The target is a bacterial protein of the UPF0102 family, SAMN05444682_1052.

Target sequence: MSKSLQTGIQGEDVAVQLLKQQGYRIRCRNWRYKNLEVDVIAEEENILVFIEVKTRAHHAYGMPYEFVDAAKQAKLIRAANQYIAANRYGGEIRFDVVSILYSRENNTYNTRLIRDAFWPD

Our starting design, a helical minibinder of 75 residues: MSEIEKDLEYLTKNGQIVWEEVKEFLKERVAKDPNLTLEGYLEEAEKLKKEANTSLERMKIQIVILRIKELIKKQ

Modelled complex:
Amino acid sequence: MSKSLQTGIQGEDVAVQLLKQQGYRIRCRNWRYKNLEVDVIAEEENILVFIEVKTRAHHAYGMPYEFVDAAKQAKLIRAANQYIAANRYGGEIRFDVVSILYSRENNTYNTRLIRDAFWPD
Amino acid sequence: MSEIEKDLEYLTKNGQIVWEEVKEFLKERVAKDPNLTLEGYLEEAEKLKKEANTSLERMKIQIVILRIKELIKKQ
């Protein structure tokens, strides 16, 4: 297994642990429909949350790596729309980002939960 | 059917789940300005998004916005 793939799997597990600690209820991990995918779908109170998990190694430069570019935002919005229709969900929704910086030096994760990470404003 | 009306049907019909309320709103805007371009539709949809009262409404309007942008790109 490549180091990049293994880091991604570990990052998702870390993200789910953080979300549970923050009071989220996990509905689904790695949701897929055709070419659409969502890393984590969860609930926080009465809000359905679609979550992107971004994991990066320590020596990666450039802020902000938690930024979700326009193309990925478009895919996430389409994925959310498909999920909502299939599940007949009529409540509030939100898009969150979990940003994870993995330090190989001390084998640790620095995590950040960004609620409401992208909405058209 | 005018070119604008053809674009509106494409935006509301092909491959996307769109609320009837959003579709009716855009039809009303087309009726008021028959010279509206695709860029004009985009502007109207962005205004509608700013006026939306719920996250679900905003998301559904955003789906229409994404489709308009695809049409503009095909020009």
């Amino acid at each position: 297994m490549s180091k990049s793939l293994q880091t991604g799997i570990q990052g998702e597990d870390v993200a789910v642990q953080l979300l549970k600690q923050q009071g989220y209820r996990i509905r689904c991990r790695n949701w897929r429909y055709k070419n659409l995918e969502v890393d984590v779908i969860a609930e926080e109170e009465n809000i359905l949350v679609f979550i992107e998990v971004k994991t990066r190694a320590h020596h990666a430069y450039g802020m902000p790596y938690e930024f979700v570019d326009a193309a990925k935002q478009a895919k996430l919005i389409r994925a959310a729309n498909q999920y909502i229709a299939a599940n007949r969900y009529g409540g509030e929704i939100r898009f969150d980002v979990v940003s994870i910086l993995y330090s190989r030096e001390n084998n640790t994760y620095n995590t950040r939960l960004i609620r409401d990470a992208f909405w058209p404003d | 059917m005018s070119e604008i009306e053809k674009d509106l049907e494409y935006l509301t019909k092909n491959g996307q789940i769109v609320w009837e309320e959003v579709k009716e709103f855009l039809k009303e805007r087309v009726a008021k300005d028959p010279n509206l371009t695709l860029e004009g539709y985009l502007e109207e949809a962005e205004k509608l998004k700013k006026e939306a009262n719920t996250s679900l409404e905003r998301m559904k309007i955003q789906i229409v916005i994404l489709r308009i942008k695809e049409l503009i790109k095909k020009q």

The site spans a target helix bearing A74, I77, R78, N81 and I84, a strand bearing I93, and loops with G90, E92, W119 and P120. The binder meets it mainly with helix 4, from S55 to E70. All structures and binding outcomes here are computed, and none has been measured. Each trial is compared with the parent, the best design up to that point.

## Trial 1: R58K and M59L

We begin with R58K and M59L, both in binder helix 4, and the modelled interaction gets stronger. Lysine lies against target W119, as arginine did. Leucine keeps methionine's contacts with target I77, N81, I93 and W119, and adds A80. Elsewhere, binder N14 gains a hydrogen bond to target N81, while binder L66 leaves target I77. Branched leucine may suit this largely hydrophobic patch, but we cannot credit either substitution alone. Both are carried forward.

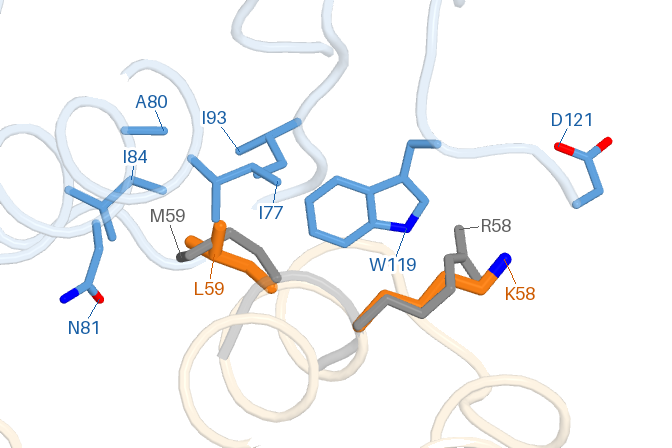
M59L and R58K with target I77, A80, N81, I93 and W119, showing old side chains in gray, new ones in orange and target residues in blue. Only one of the repeated predictions is pictured each time, with dashes for its possible hydrogen bonds; the discussion ignores those that don't recur across predictions.

## Trial 2: E70F

With E70F, late in helix 4, the design ranks far lower. Binder E70 formed a salt bridge with target R78 at the start, but only grazes it in the parent. With phenylalanine, the binder cannot be placed reliably. So faint a contact does little to explain the drop.

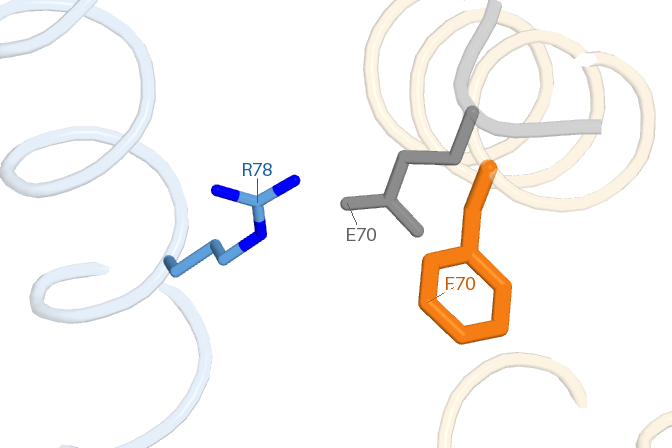
E70F beside target R78, with the variant laid onto the parent's pose.

## Trial 3: L59Y

L59Y makes the modelled interaction much weaker. Tyrosine hydrogen-bonds to target N81 and reaches F95 and P120, but gives up leucine's contacts with I77 and A80. The binder shifts, and its S55 loses the hydrogen bonds to target E92 and I93. The ring is probably too bulky to fit without displacing the helix.

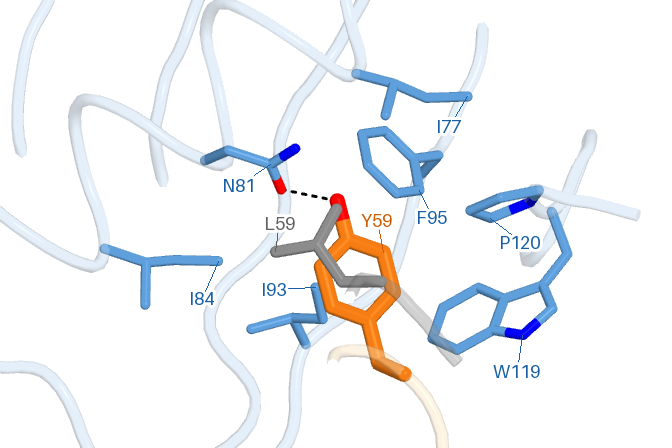
L59Y among target I77, N81, I93, F95, W119 and P120.

## Trial 4: E70Y

E70Y ranks far below the parent. Tyrosine offers a hydroxyl that phenylalanine lacks, yet glutamate's light touch on target R78 again gives way to an uncertain binding mode.

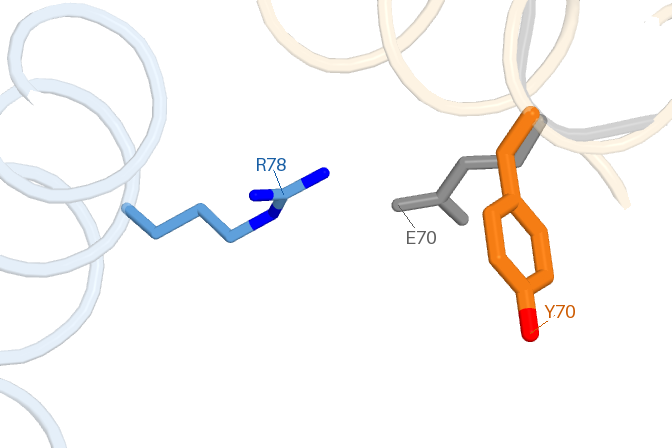
E70Y near target R78, with the variant superposed on the parent's pose.

## Trial 5: E70Q

For E70Q, the modelled interaction is much weaker, and no dependable arrangement emerges. Glutamine is about the size of glutamate, so bulk cannot explain every result here. All three replacements remove a negative charge near target R78, which suggests that the charge matters even without close contact.

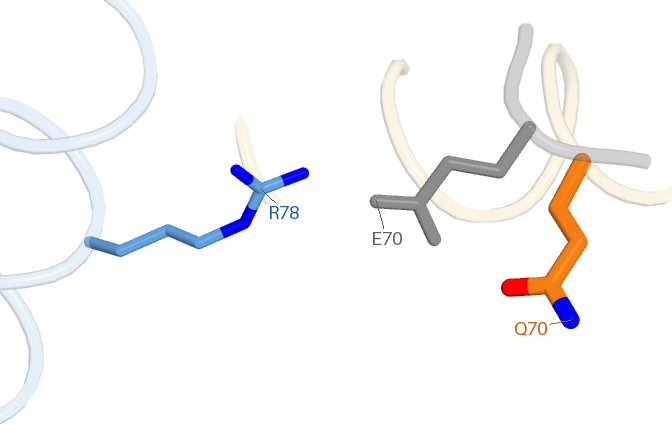
E70Q and target R78, with the variant overlaid on the parent's pose.

## Trial 6: S55I

S55I, at the start of helix 4, ranks far lower. Serine hydrogen-bonds to target E92 and to the backbone of I93, while its own backbone also bonds to E92. Isoleucine is bulkier and has no hydroxyl, and the binder's position becomes uncertain. This spot seems to need a small polar side chain.

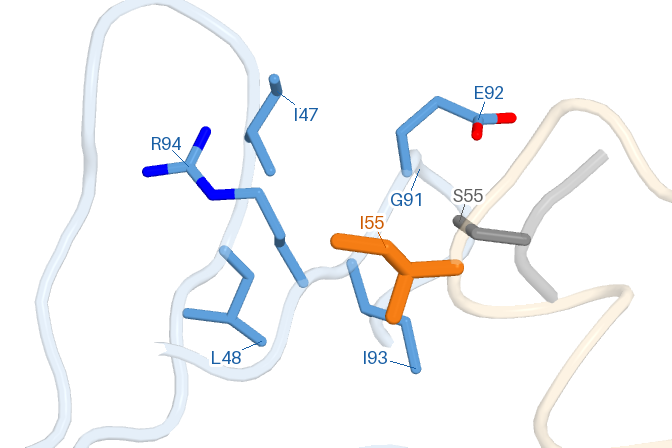
S55I with target G91, E92, I93 and R94, the variant laid onto the parent's pose.

## Trial 7: W19K and S55R

Combining W19K in helix 2 with S55R weakens the modelled interaction sharply. In the parent, tryptophan rests against target N81 and serine bonds to E92 and I93; the variant has no reliable placement. Arginine could in principle pair with E92, but may be too long for serine's niche. Either substitution could be responsible.

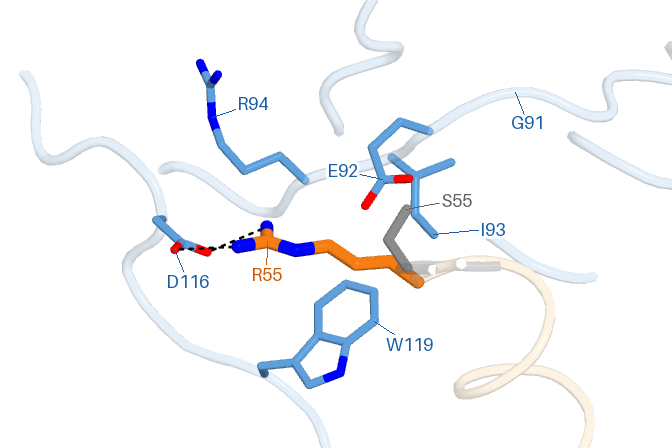
S55R beside target E92, I93, R94 and W119.

## Trial 8: K49F

K49F, in helix 3, makes the modelled interaction much stronger. Lysine had no lasting contact in the parent, whereas phenylalanine settles against target W119. Contact with target I84 also passes from binder L56 to L59. An aromatic ring likely complements the broad tryptophan surface better than a flexible, charged chain does. K49F joins the parent.

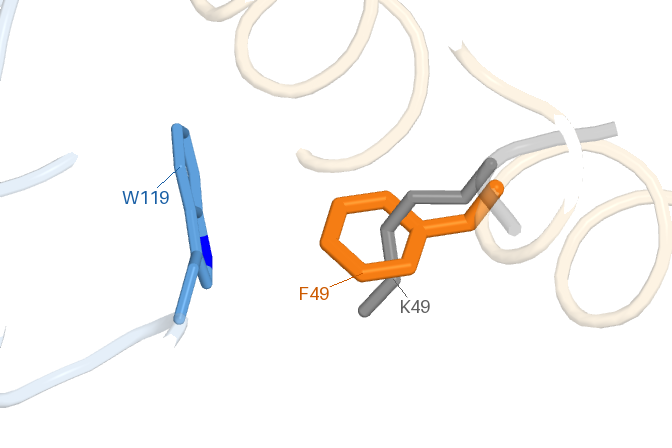
K49F next to target W119.

## Trial 9: F49M

When we try F49M, the design ranks far lower. Methionine only brushes target W119, where phenylalanine sat against it. Hydrophobicity alone appears insufficient, and the ring's flat, rigid shape probably matters.

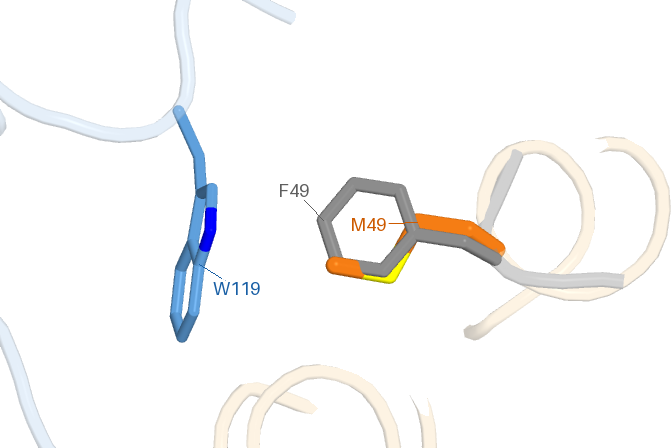
F49M next to target W119.

## Trial 10: K58A

The modelled interaction gets much weaker with K58A in helix 4. In this parent, lysine lays its chain along target W119 and forms a salt bridge with D121. Alanine has neither the reach nor the charge, a plausible reason why the complex can no longer be modelled with confidence.

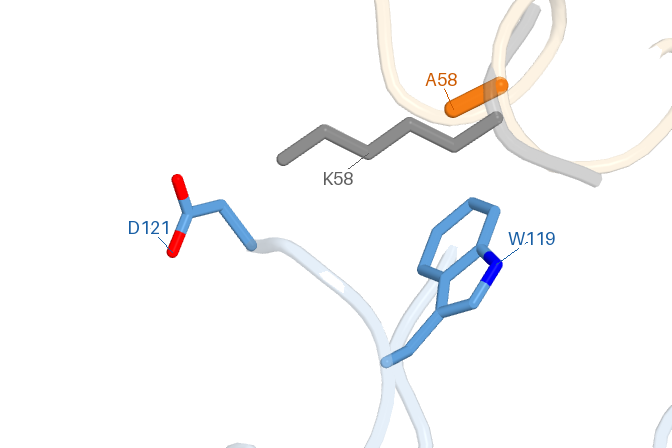
K58A with target W119 and D121.

## Trial 11: R67E

R67E, also in helix 4, ranks higher. Arginine made no consistent contact, but glutamate forms a salt bridge with target R78, plausibly turning repulsion into attraction.

Helix 2 adjusts too. Binder W19 moves its packing from target N81 to R78 and gains a backbone hydrogen bond to N81, while binder E20 pairs with target K34. Binder N14 loses its bond to N81, and binder L56 leaves target G91. We carry R67E forward.

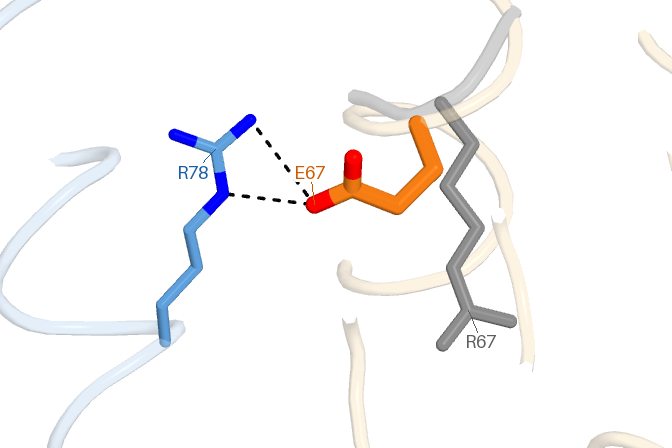
R67E facing target R78.

## Trial 12: E20K

E20K, in helix 2, weakens the modelled interaction. The salt bridge to target K34 disappears, as we might expect with lysine facing lysine. Binder W19 also loses its backbone bond to target N81, and a new bond from binder K60 to N81 apparently does not compensate.

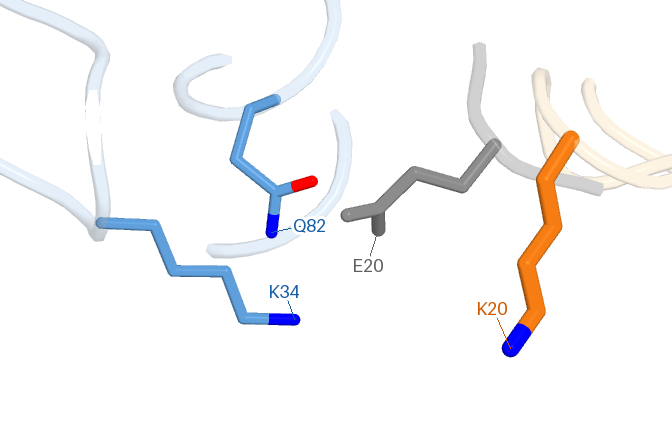
E20K with target K34 and Q82.

## Trial 13: D7E

D7E, in helix 1, ranks far lower. Neither aspartate nor glutamate makes a persistent contact, yet binder W19 and E20 lose their links to target N81 and K34. The effect may pass through the binder's fold, though the contacts do not show how.

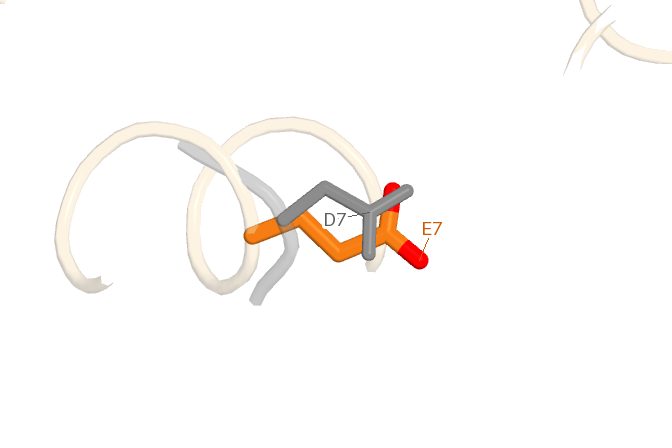
D7E, with the old binder laid onto the new pose and no target residue close enough to draw.

## Trial 14: Q62A

Q62A leaves the modelled interaction essentially unchanged. In helix 4, glutamine touched target I77, and alanine touches W119 instead. The longer side chain seems dispensable, but with no gain we keep the parent.

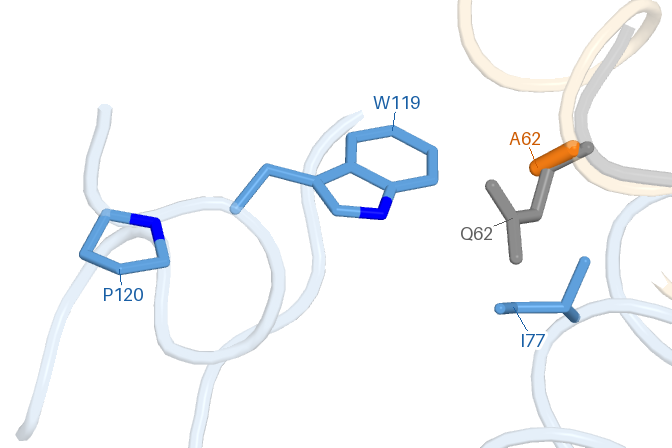
Q62A among target I77, W119 and P120.

## Trial 15: E21K

With E21K in helix 2, the design ranks lower. Neither side chain engages the target consistently. Binder Q16 gains contact with target A85, but binder W19 loses its bond to target N81 and binder E20 its bridge to K34. Reversing the charge may unsettle these neighbours.

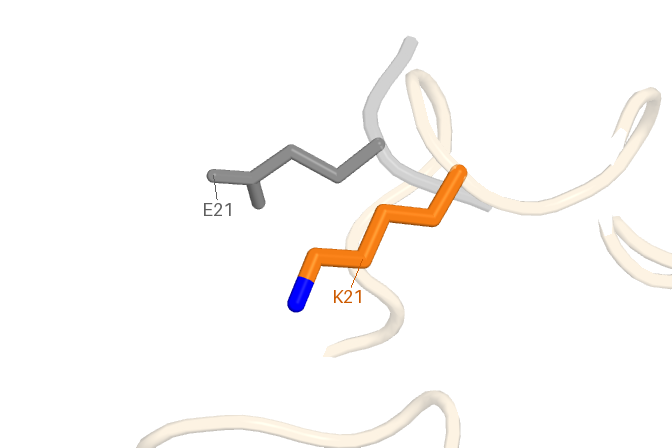
E21K, with no target residue near enough to draw.

## Trial 16: V18A and E20Q

Together, V18A and E20Q give a weaker modelled interaction. In the loop before helix 2, alanine loses valine's contact with target Q82. Neutral glutamine cannot keep the salt bridge to target K34, and binder W19's backbone bond goes too. This fits a preference for an acid at position 20, though the two effects cannot be separated.

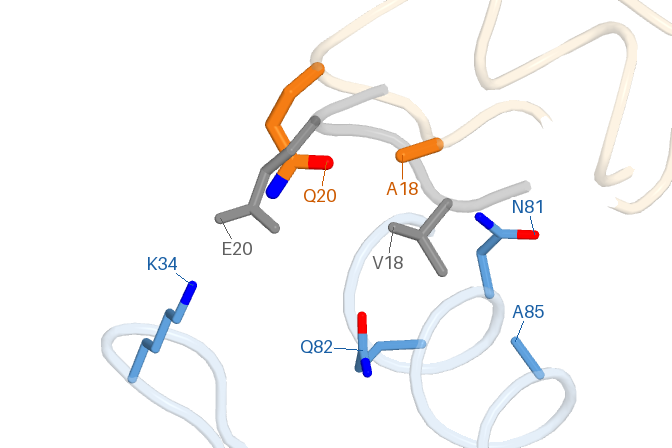
V18A and E20Q with target K34, N81, Q82 and A85.

## Trial 17: E46K

E46K, in helix 3, ranks about level with the parent. Neither residue holds a contact with the target. Binder Q62 picks up target P120 and binder L59 lets go of target F95, to no evident net effect. The parent stays.

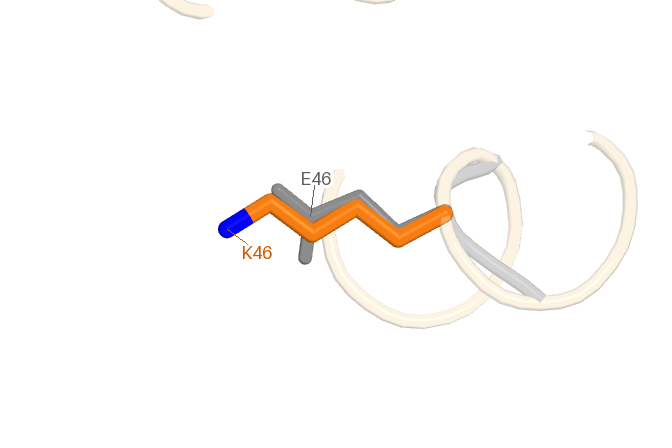
E46K, with no target residue within drawing range.

## Trial 18: E46K and I61Y

Pairing E46K with I61Y in helix 4 makes the modelled interaction much weaker. Neither position has a stable target contact before or after, but the links from binder W19 and E20 to target N81 and K34 vanish. Since E46K alone was neutral, suspicion falls on the tyrosine, which may disturb the binder's own packing.

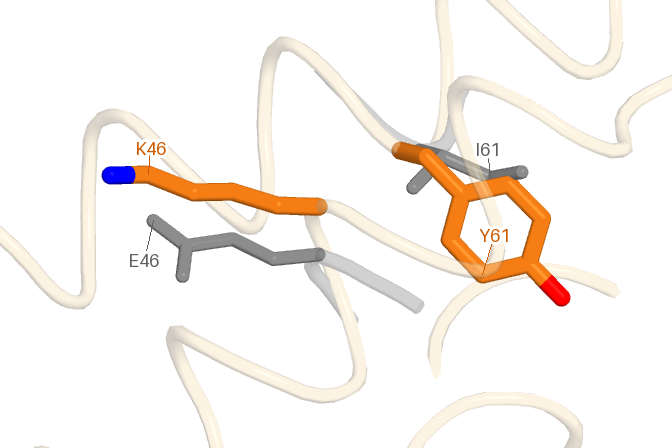
E46K and I61Y, with no target residue close enough to draw.

## Trial 19: I17F

For I17F, in the loop before helix 2, the ranking holds about steady. Both residues hydrogen-bond to target N81 through their backbone, which probably explains the tolerance. The substitution is not kept.

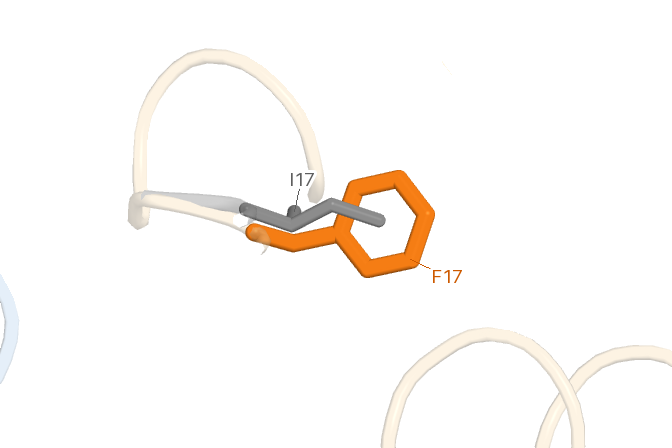
I17F, with no target residue drawn.

## What the predictions favor

The best design comes from trial 11 and carries K49F, R58K, M59L and R67E. It ranks far above the start, and its interface is predicted with confidence.

Final sequence: MSEIEKDLEYLTKNGQIVWEEVKEFLKERVAKDPNLTLEGYLEEAEKLFKEANTSLEKLKIQIVILEIKELIKKQ

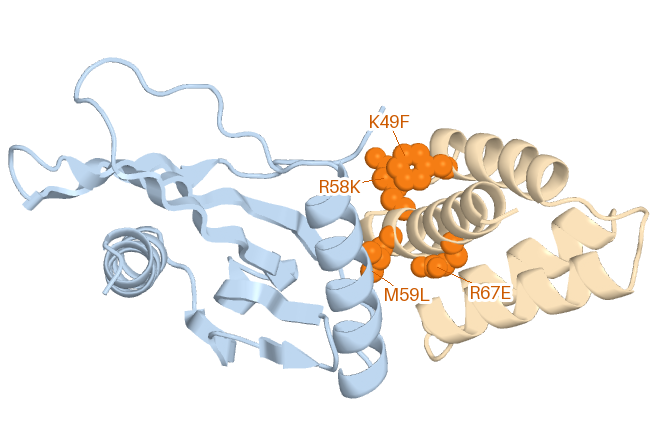
The whole final complex, with the target pale blue, the binder pale orange and side chains that differ from the start as orange spheres.

At the hydrophobic centre, the predictions favor leucine over bulky tyrosine at binder position 59, among target I77, A80, I84, I93, F95 and W119. Binder I63 and L66, never varied, extend the packing along the target helix. Beside target W119, they favor an aromatic ring at binder 49 and a long, positive side chain at 58. Binder 55 does best as a small serine, bonding to target E92 and the backbone of I93.

At the edges, they favor acids: binder E67 and E70 near target R78, and binder E20 opposite target K34. The binder's backbone at 17 and 19 bonds to target N81, while the side chains at 17, 46 and 62 have some freedom.

The changes to avoid are removing those acids, crowding positions 55 and 59, losing the ring at 49 and shortening 58. Even binder positions without target contacts, such as 7, 21 and probably 61, call for care, because changes there accompany lost helix 2 contacts and weaker predicted binding.